Mutations in a nanobody modelled against ImuA

The target was Protein ImuA from Rhodobacterales, possibly a single domain of it.

Target sequence: MLELWPDVYLTLGRVHEACGPSRRSLAIMIAQKTQGPIFWIVPQWGTDYLHADGMISFINPGRLTFLSPKRAEDILWCVEEVLRSGAVPLVVVDLPSLPALTPIRRLHLAAETGMSDGTSRPLGLLLTPGDGGAPGVESRWQLTASHQGPNNSWQLERIRSRTDAPRSWQLSLNPSGYELRPFRKGSKLYSGE

Starting nanobody, numbered sequentially like the target: QVQLQESGGGLVQAGGSLRLSCAASRSLSKNVINNWYRQPPGMQRELVATIFPLGATVYADSVKGRFTISRDRARNTVYLQMNSLKPEDTGVYYCNALVSRRGSNAFYEYWGQGTQVTVSS

Folding the sequences together gives this model.
């Protein structure tokens, strides 16, 4: 398990999804909790989104290797090869659309191969548009800028997990670090009369 | 410690060819990922080619079809064959190796010192 914050974990050696407008910031926050090289697989225009989000400065640039395959089919293939190697603790892929189930199953199999000695536990992170929905991911997380807080505040939501119930938090970045508070969880029924 | 040493750089006319070599001071793990990067004059370093542990390769669009990365594990050497060279290929070329140590959760990254490639028109 990779612990991001109290009660917020990612199962290592698995593929997870980050969605929402601040998903690239969440990817950087996750990367800050890892050590070693990072592969970041993007469309040719994807690095502009990362700079616009402003979080790239929180990661030592020496950790980052960017791959920008020309063809969309090569994007997930690169993730698969990185995971299979076991030599890279974190691979992030910025996807323009939701992937199909079969490629995601291959990513999990590749991660299992990368763990073959029980020493390497590579982590895969898919960045997907909108509210996400990549089939077969271990967990799905959404990050959105908070309208209720000061600058550097977000709402973090665990939308889906194989092991844990959905939950929300308010996340703030202070000079002393990240502060995570439980968001008042309500399954409010919409008036859909 | 592992040291990487590039060789094979130099001055070549446009349309020509060069073969870069990257020799490791000792054998690396079979799970090694090898990369070639280049830094054009006054620009940031950019990835040129990657070879994965089972031999699959990925190339930057700007070099695809002209450059070939290969690896000779018996000689602890990675190569970059550069054909149909253009002035835009001018820069310092660096080799890189990424490896995890079996029996520990340690990840290692090794860099060469670089070799200059200059393509004249």

All structures and binding effects described here were computed rather than measured, and they may be mistaken.

The first round changed N to F at position 35, in the nanobody's CDR1, and the variant was expected to be a weaker binder than the starting design. N35 had only grazed target F39. An aromatic partner for F39 might seem attractive, but the variant could not be docked reliably, perhaps because the ring needed more room than the small amide had occupied. The starting design remained the incumbent, the best design so far.

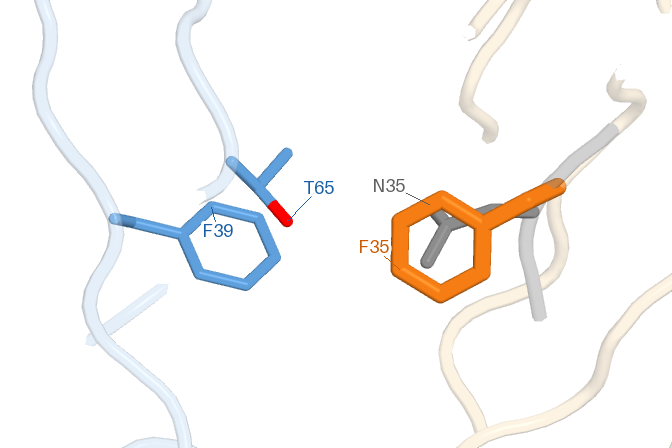
N to F at position 35 near target F39 and T65, with the old side chain gray, the new one orange and target residues blue. Throughout, dashed lines are the polar contacts of just the one model drawn; the discussion ignores those that don't recur across predictions.

Mutating F to Y at position 52, in CDR2, was expected to give a far weaker binder. F52 had rested against E81 and V82 on a target helix, and with tyrosine the binding mode became uncertain. Tyrosine adds only a hydroxyl, which suggested that the site lacked either space or a hydrogen-bonding partner for it.

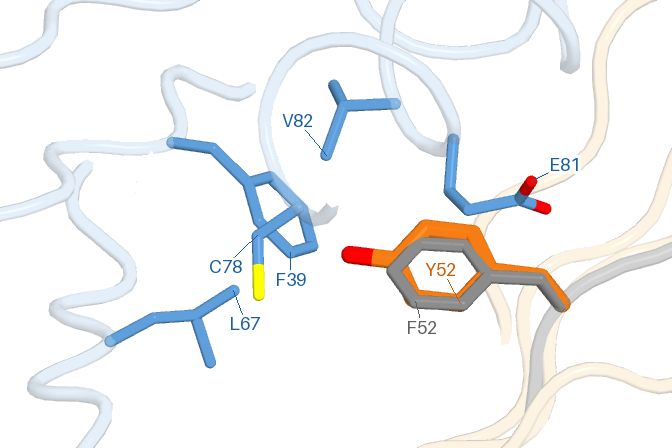
F to Y at position 52, overlaid on the earlier design's pose, with target F39, L67, C78, E81 and V82.

With R changed to L at position 102, in CDR3, the nanobody was expected to bind more weakly. R102 had made only light contact with target D117 and T119, yet the leucine variant found no dependable placement. A positive charge near the acidic D117 may have helped even without a salt bridge.

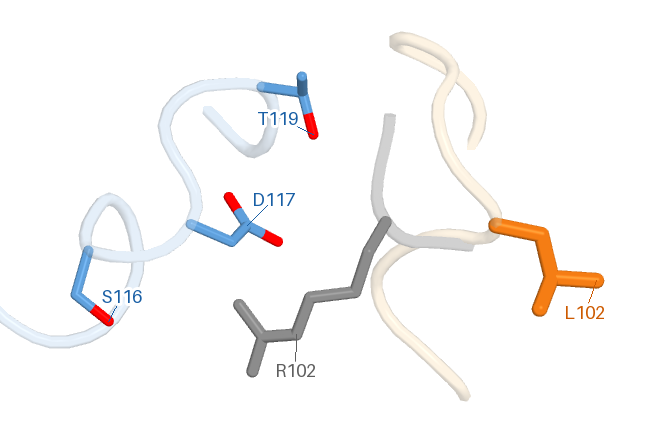
R to L at position 102, beside target S116, D117 and T119.

The next round, S to Q at position 100 in CDR3, produced what was expected to be a much weaker binder. S100 had formed a hydrogen bond with the backbone of target G86, and the variant had no well-defined orientation. Glutamine can also donate hydrogen bonds, but it was probably too long for a spot so close to the target's main chain.

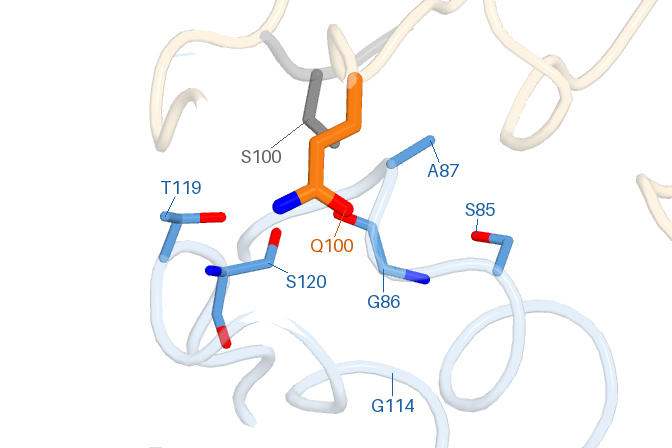
S to Q at position 100, overlaid on the earlier design's pose, with target S85, G86, A87 and T119.

A far weaker binder was also expected from F to R at position 52. Arginine might in principle have paired with target E81, but no credible arrangement of the complex emerged. Taken with the tyrosine result, this implied that the surface around target V82 preferred a wholly nonpolar side chain.

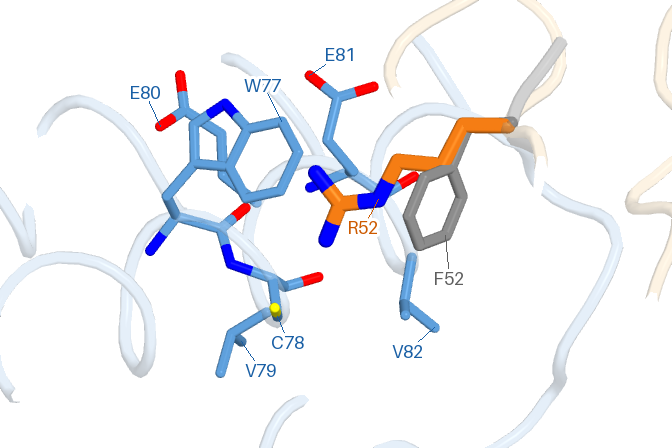
F to R at position 52, overlaid on the earlier design's pose, with target W77, C78, E81 and V82.

G to K at position 103, in CDR3, was expected to make the nanobody a weaker binder. The glycine had brushed target T119, whereas the lysine made no lasting contact, although binder N31 gained a hydrogen bond to target D117. The contacts did not clearly explain the decline; the loop may have relied on glycine's backbone flexibility.

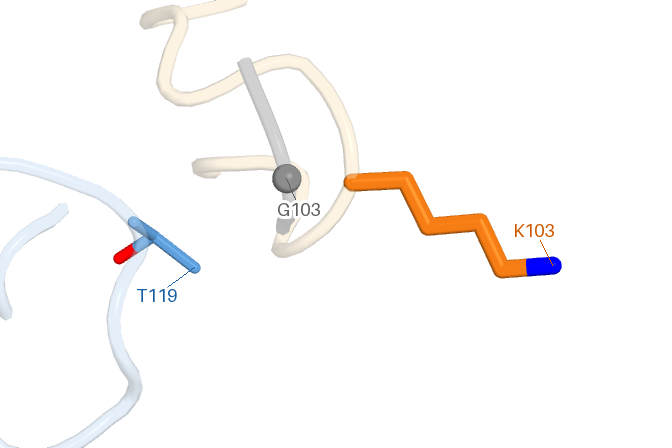
G to K at position 103, near target T119.

After L to V at position 54, in CDR2, the design was expected to be about as strong a binder as the incumbent. A glancing contact with target R84 gave way to an equally faint one with E81, and binder R102 settled against target T119. Neither aliphatic side chain appeared to gain much from these charged neighbours, and the mutation was not kept.

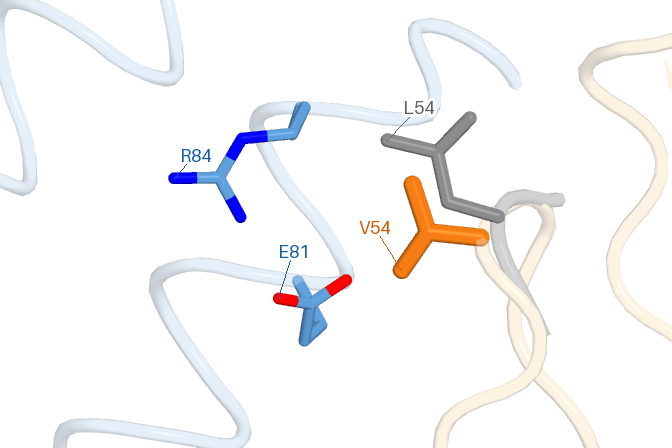
L to V at position 54, with target E81 and R84.

Changing L to W at position 98, in CDR3, gave a variant expected to be a far weaker binder. L98 had packed against target P37 and F39, a hydrophobic patch where a loop meets a strand. The tryptophan variant could not be positioned with any certainty, plausibly because its indole was too bulky for the patch.

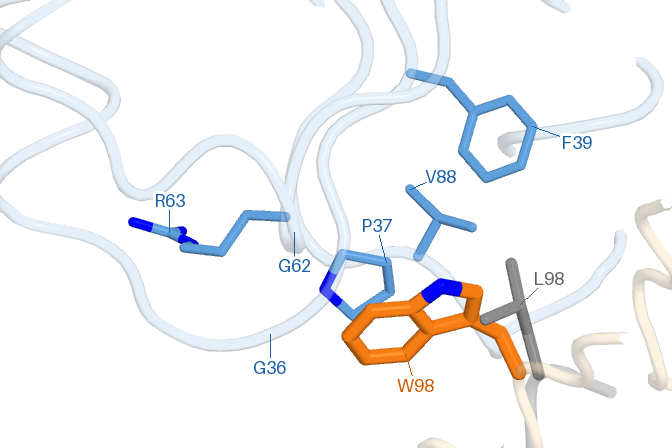
L to W at position 98, with target P37, F39, G62 and V88.

E to N at position 109, in CDR3, was expected to yield a stronger binder, and this variant became the incumbent. The glutamate had held no consistent contact, but the asparagine formed a hydrogen bond with the backbone of target G62, and binder I33 gained packing against target F39. An amide can donate a hydrogen bond to a backbone carbonyl, as a charged carboxylate cannot, which may account for the gain.

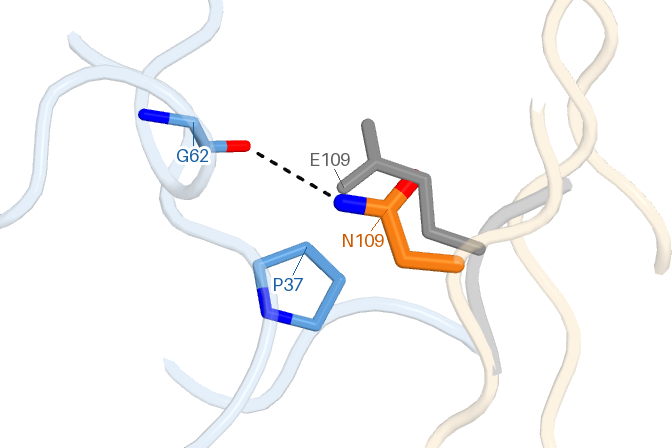
E to N at position 109, with target P37 and G62.

The following round combined I to L at position 33, in CDR1, with N to F at position 109, and the pair was expected to be a much weaker binder than the new incumbent. I33 had lain against target F39 and S85, and N109 had bonded to G62; the double mutant could not be docked convincingly. Phenylalanine has no side-chain donor and leucine branches differently from isoleucine, but their effects could not be separated.

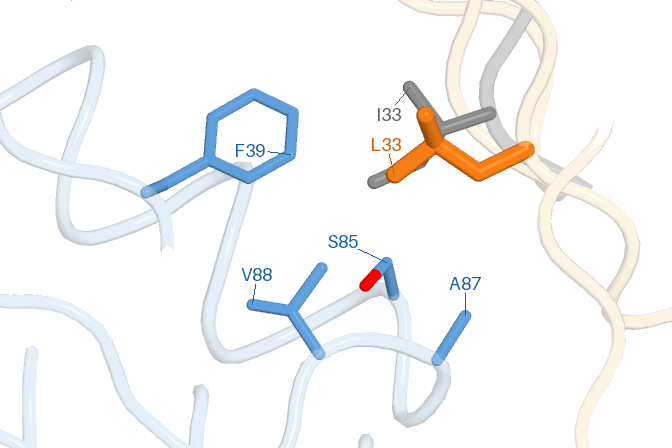
I to L at position 33, with target F39, S85, A87 and V88.

Mutating L to R at position 54 was expected to produce a stronger binder. Where leucine had scarcely reached target R84, arginine packed along it and formed a salt bridge with target E81. Its length and charge seemed to suit this polar helix face better than leucine or valine, despite the nearby positive charge of R84. The incumbent now carried both R54 and N109.

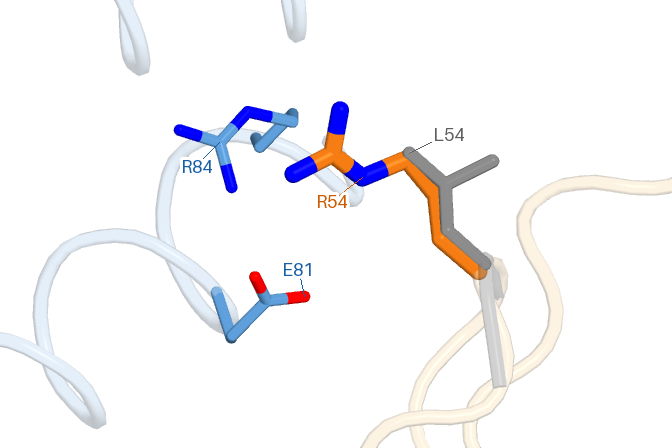
R in place of L at position 54, with target E81 and R84.

A to R at position 56, also in CDR2, was expected to leave the nanobody neither a stronger nor a weaker binder. Alanine had touched target W77 and E81, while arginine kept the W77 contact and formed no salt bridge. The position apparently tolerated a long side chain without profiting from it, so A56 stayed.

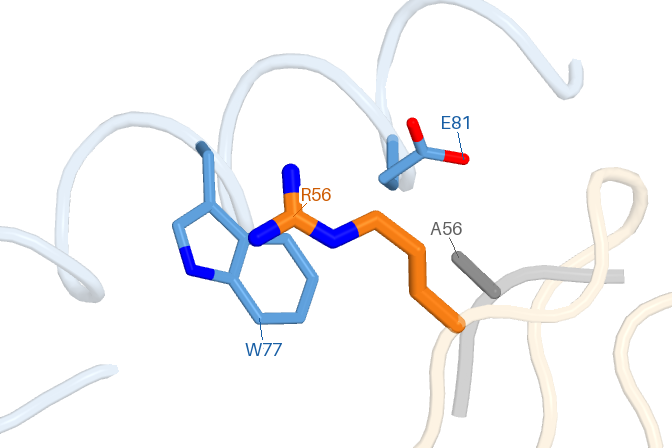
A to R at position 56, with target W77 and E81.

The variant with I to Y at position 33 was expected to be a far weaker binder. Tyrosine kept the contacts with target F39 and S85, reached V88 and formed a hydrogen bond with S85, while binder F52 gained target L67. However, the hydrogen bonds from binder Y37 to target T65 and from binder S100 to target G86 disappeared, as did the packing of binder F107 on V88. The larger ring probably won its local contacts by displacing the surrounding interface.

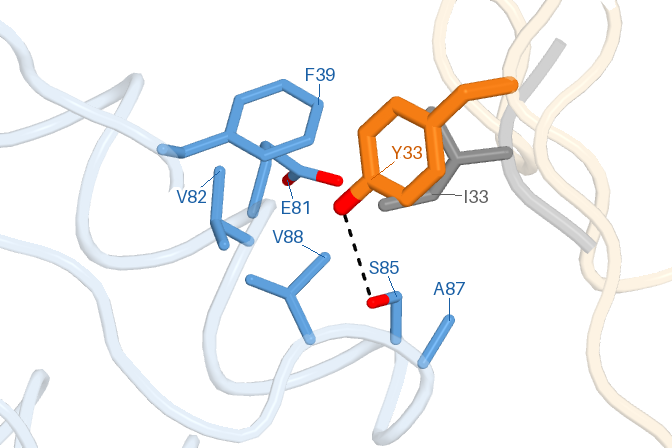
I to Y at position 33, with target F39, S85, A87 and V88.

From F to E at position 107, in CDR3, came a design expected to be a much weaker binder. F107 had nestled among target loop residues P37, A87, V88, P89 and S120, whereas glutamate only skimmed G36 and P37. Binder S100 gained contact with target A87, but binder N31 lost its hydrogen bond to the backbone of target S85. A carboxylate was presumably a poor substitute for a ring in this largely nonpolar site.

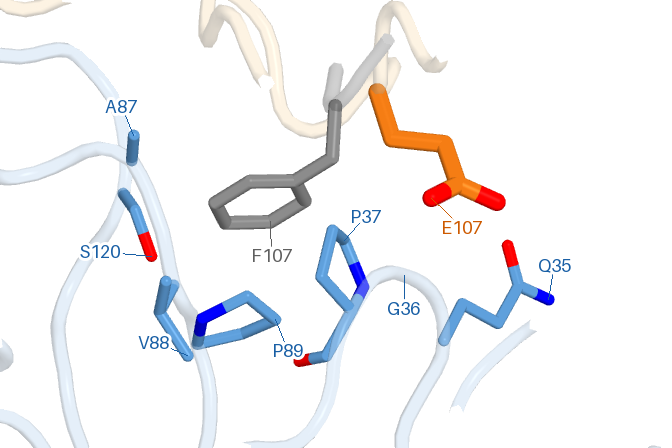
F to E at position 107, with target G36, P37, A87, V88, P89 and S120.

P to S at position 53, in CDR2, together with L to I at position 98, was expected to give a stronger binder, and both mutations were kept. Each new residue retained its predecessor's partners: target S85 for S53, and target P37 and F39 for I98. Binder F52 gained packing on target L67 and C78, while the hydrogen bond between binder Y37 and target T65 was lost. A small adjustment may have seated F52 more fully, but neither mutation could be credited alone.

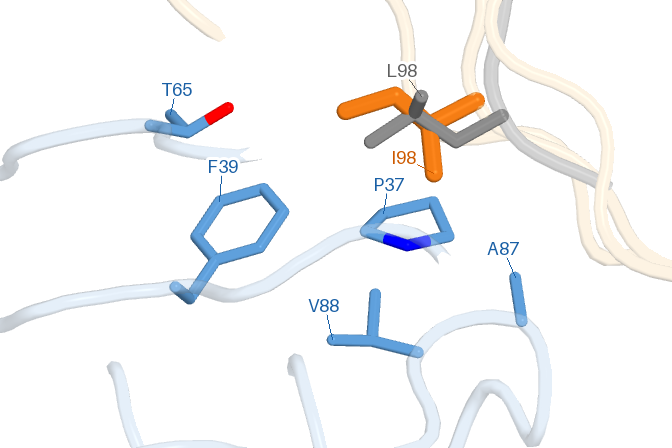
L to I at position 98, with target P37, F39, T65, A87 and V88.

This incumbent was the best design overall, carrying S53, R54, I98 and N109. It was expected to be a far stronger binder than the starting nanobody, and its interface was modelled with confidence. R54 still lay against target R84, although its salt bridge to E81 was no longer seen.

Final sequence: QVQLQESGGGLVQAGGSLRLSCAASRSLSKNVINNWYRQPPGMQRELVATIFSRGATVYADSVKGRFTISRDRARNTVYLQMNSLKPEDTGVYYCNAIVSRRGSNAFYNYWGQGTQVTVSS

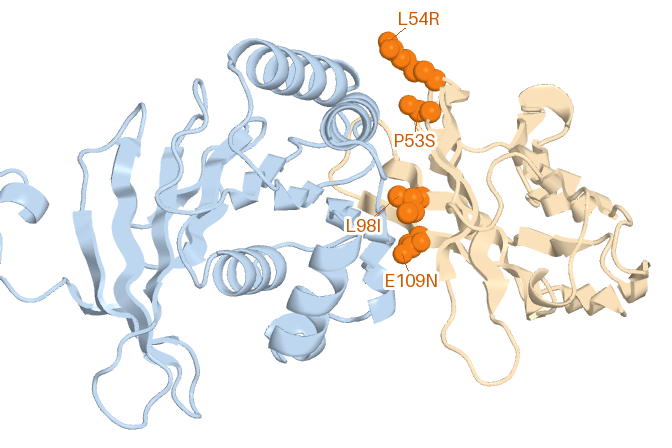
The final complex, with the target pale blue, the nanobody pale orange and the side chains that differ from the start as orange spheres.

The predictions favored a closely fitted hydrophobic core on the nanobody: phenylalanine at 52 against target L67, W77, C78, E81 and V82, phenylalanine at 107 among target P37, A87 and P89, and medium-sized aliphatic residues at 33 and 98 against target F39. Around this core they favored compact polar residues bonding to the target backbone, namely N31 to S85, S100 to G86 and N109 to G62, along with arginine at 54 beside target E81 and R84. Binder L47, V58 and D61 supplied further, untested contacts with target L67, W77 and Q44, respectively. The predictions argued against bulkier residues at 33, 35, 98 and 100, against a hydroxyl or charge at 52 or a carboxylate at 107, and against the replacements tried for R102 and G103.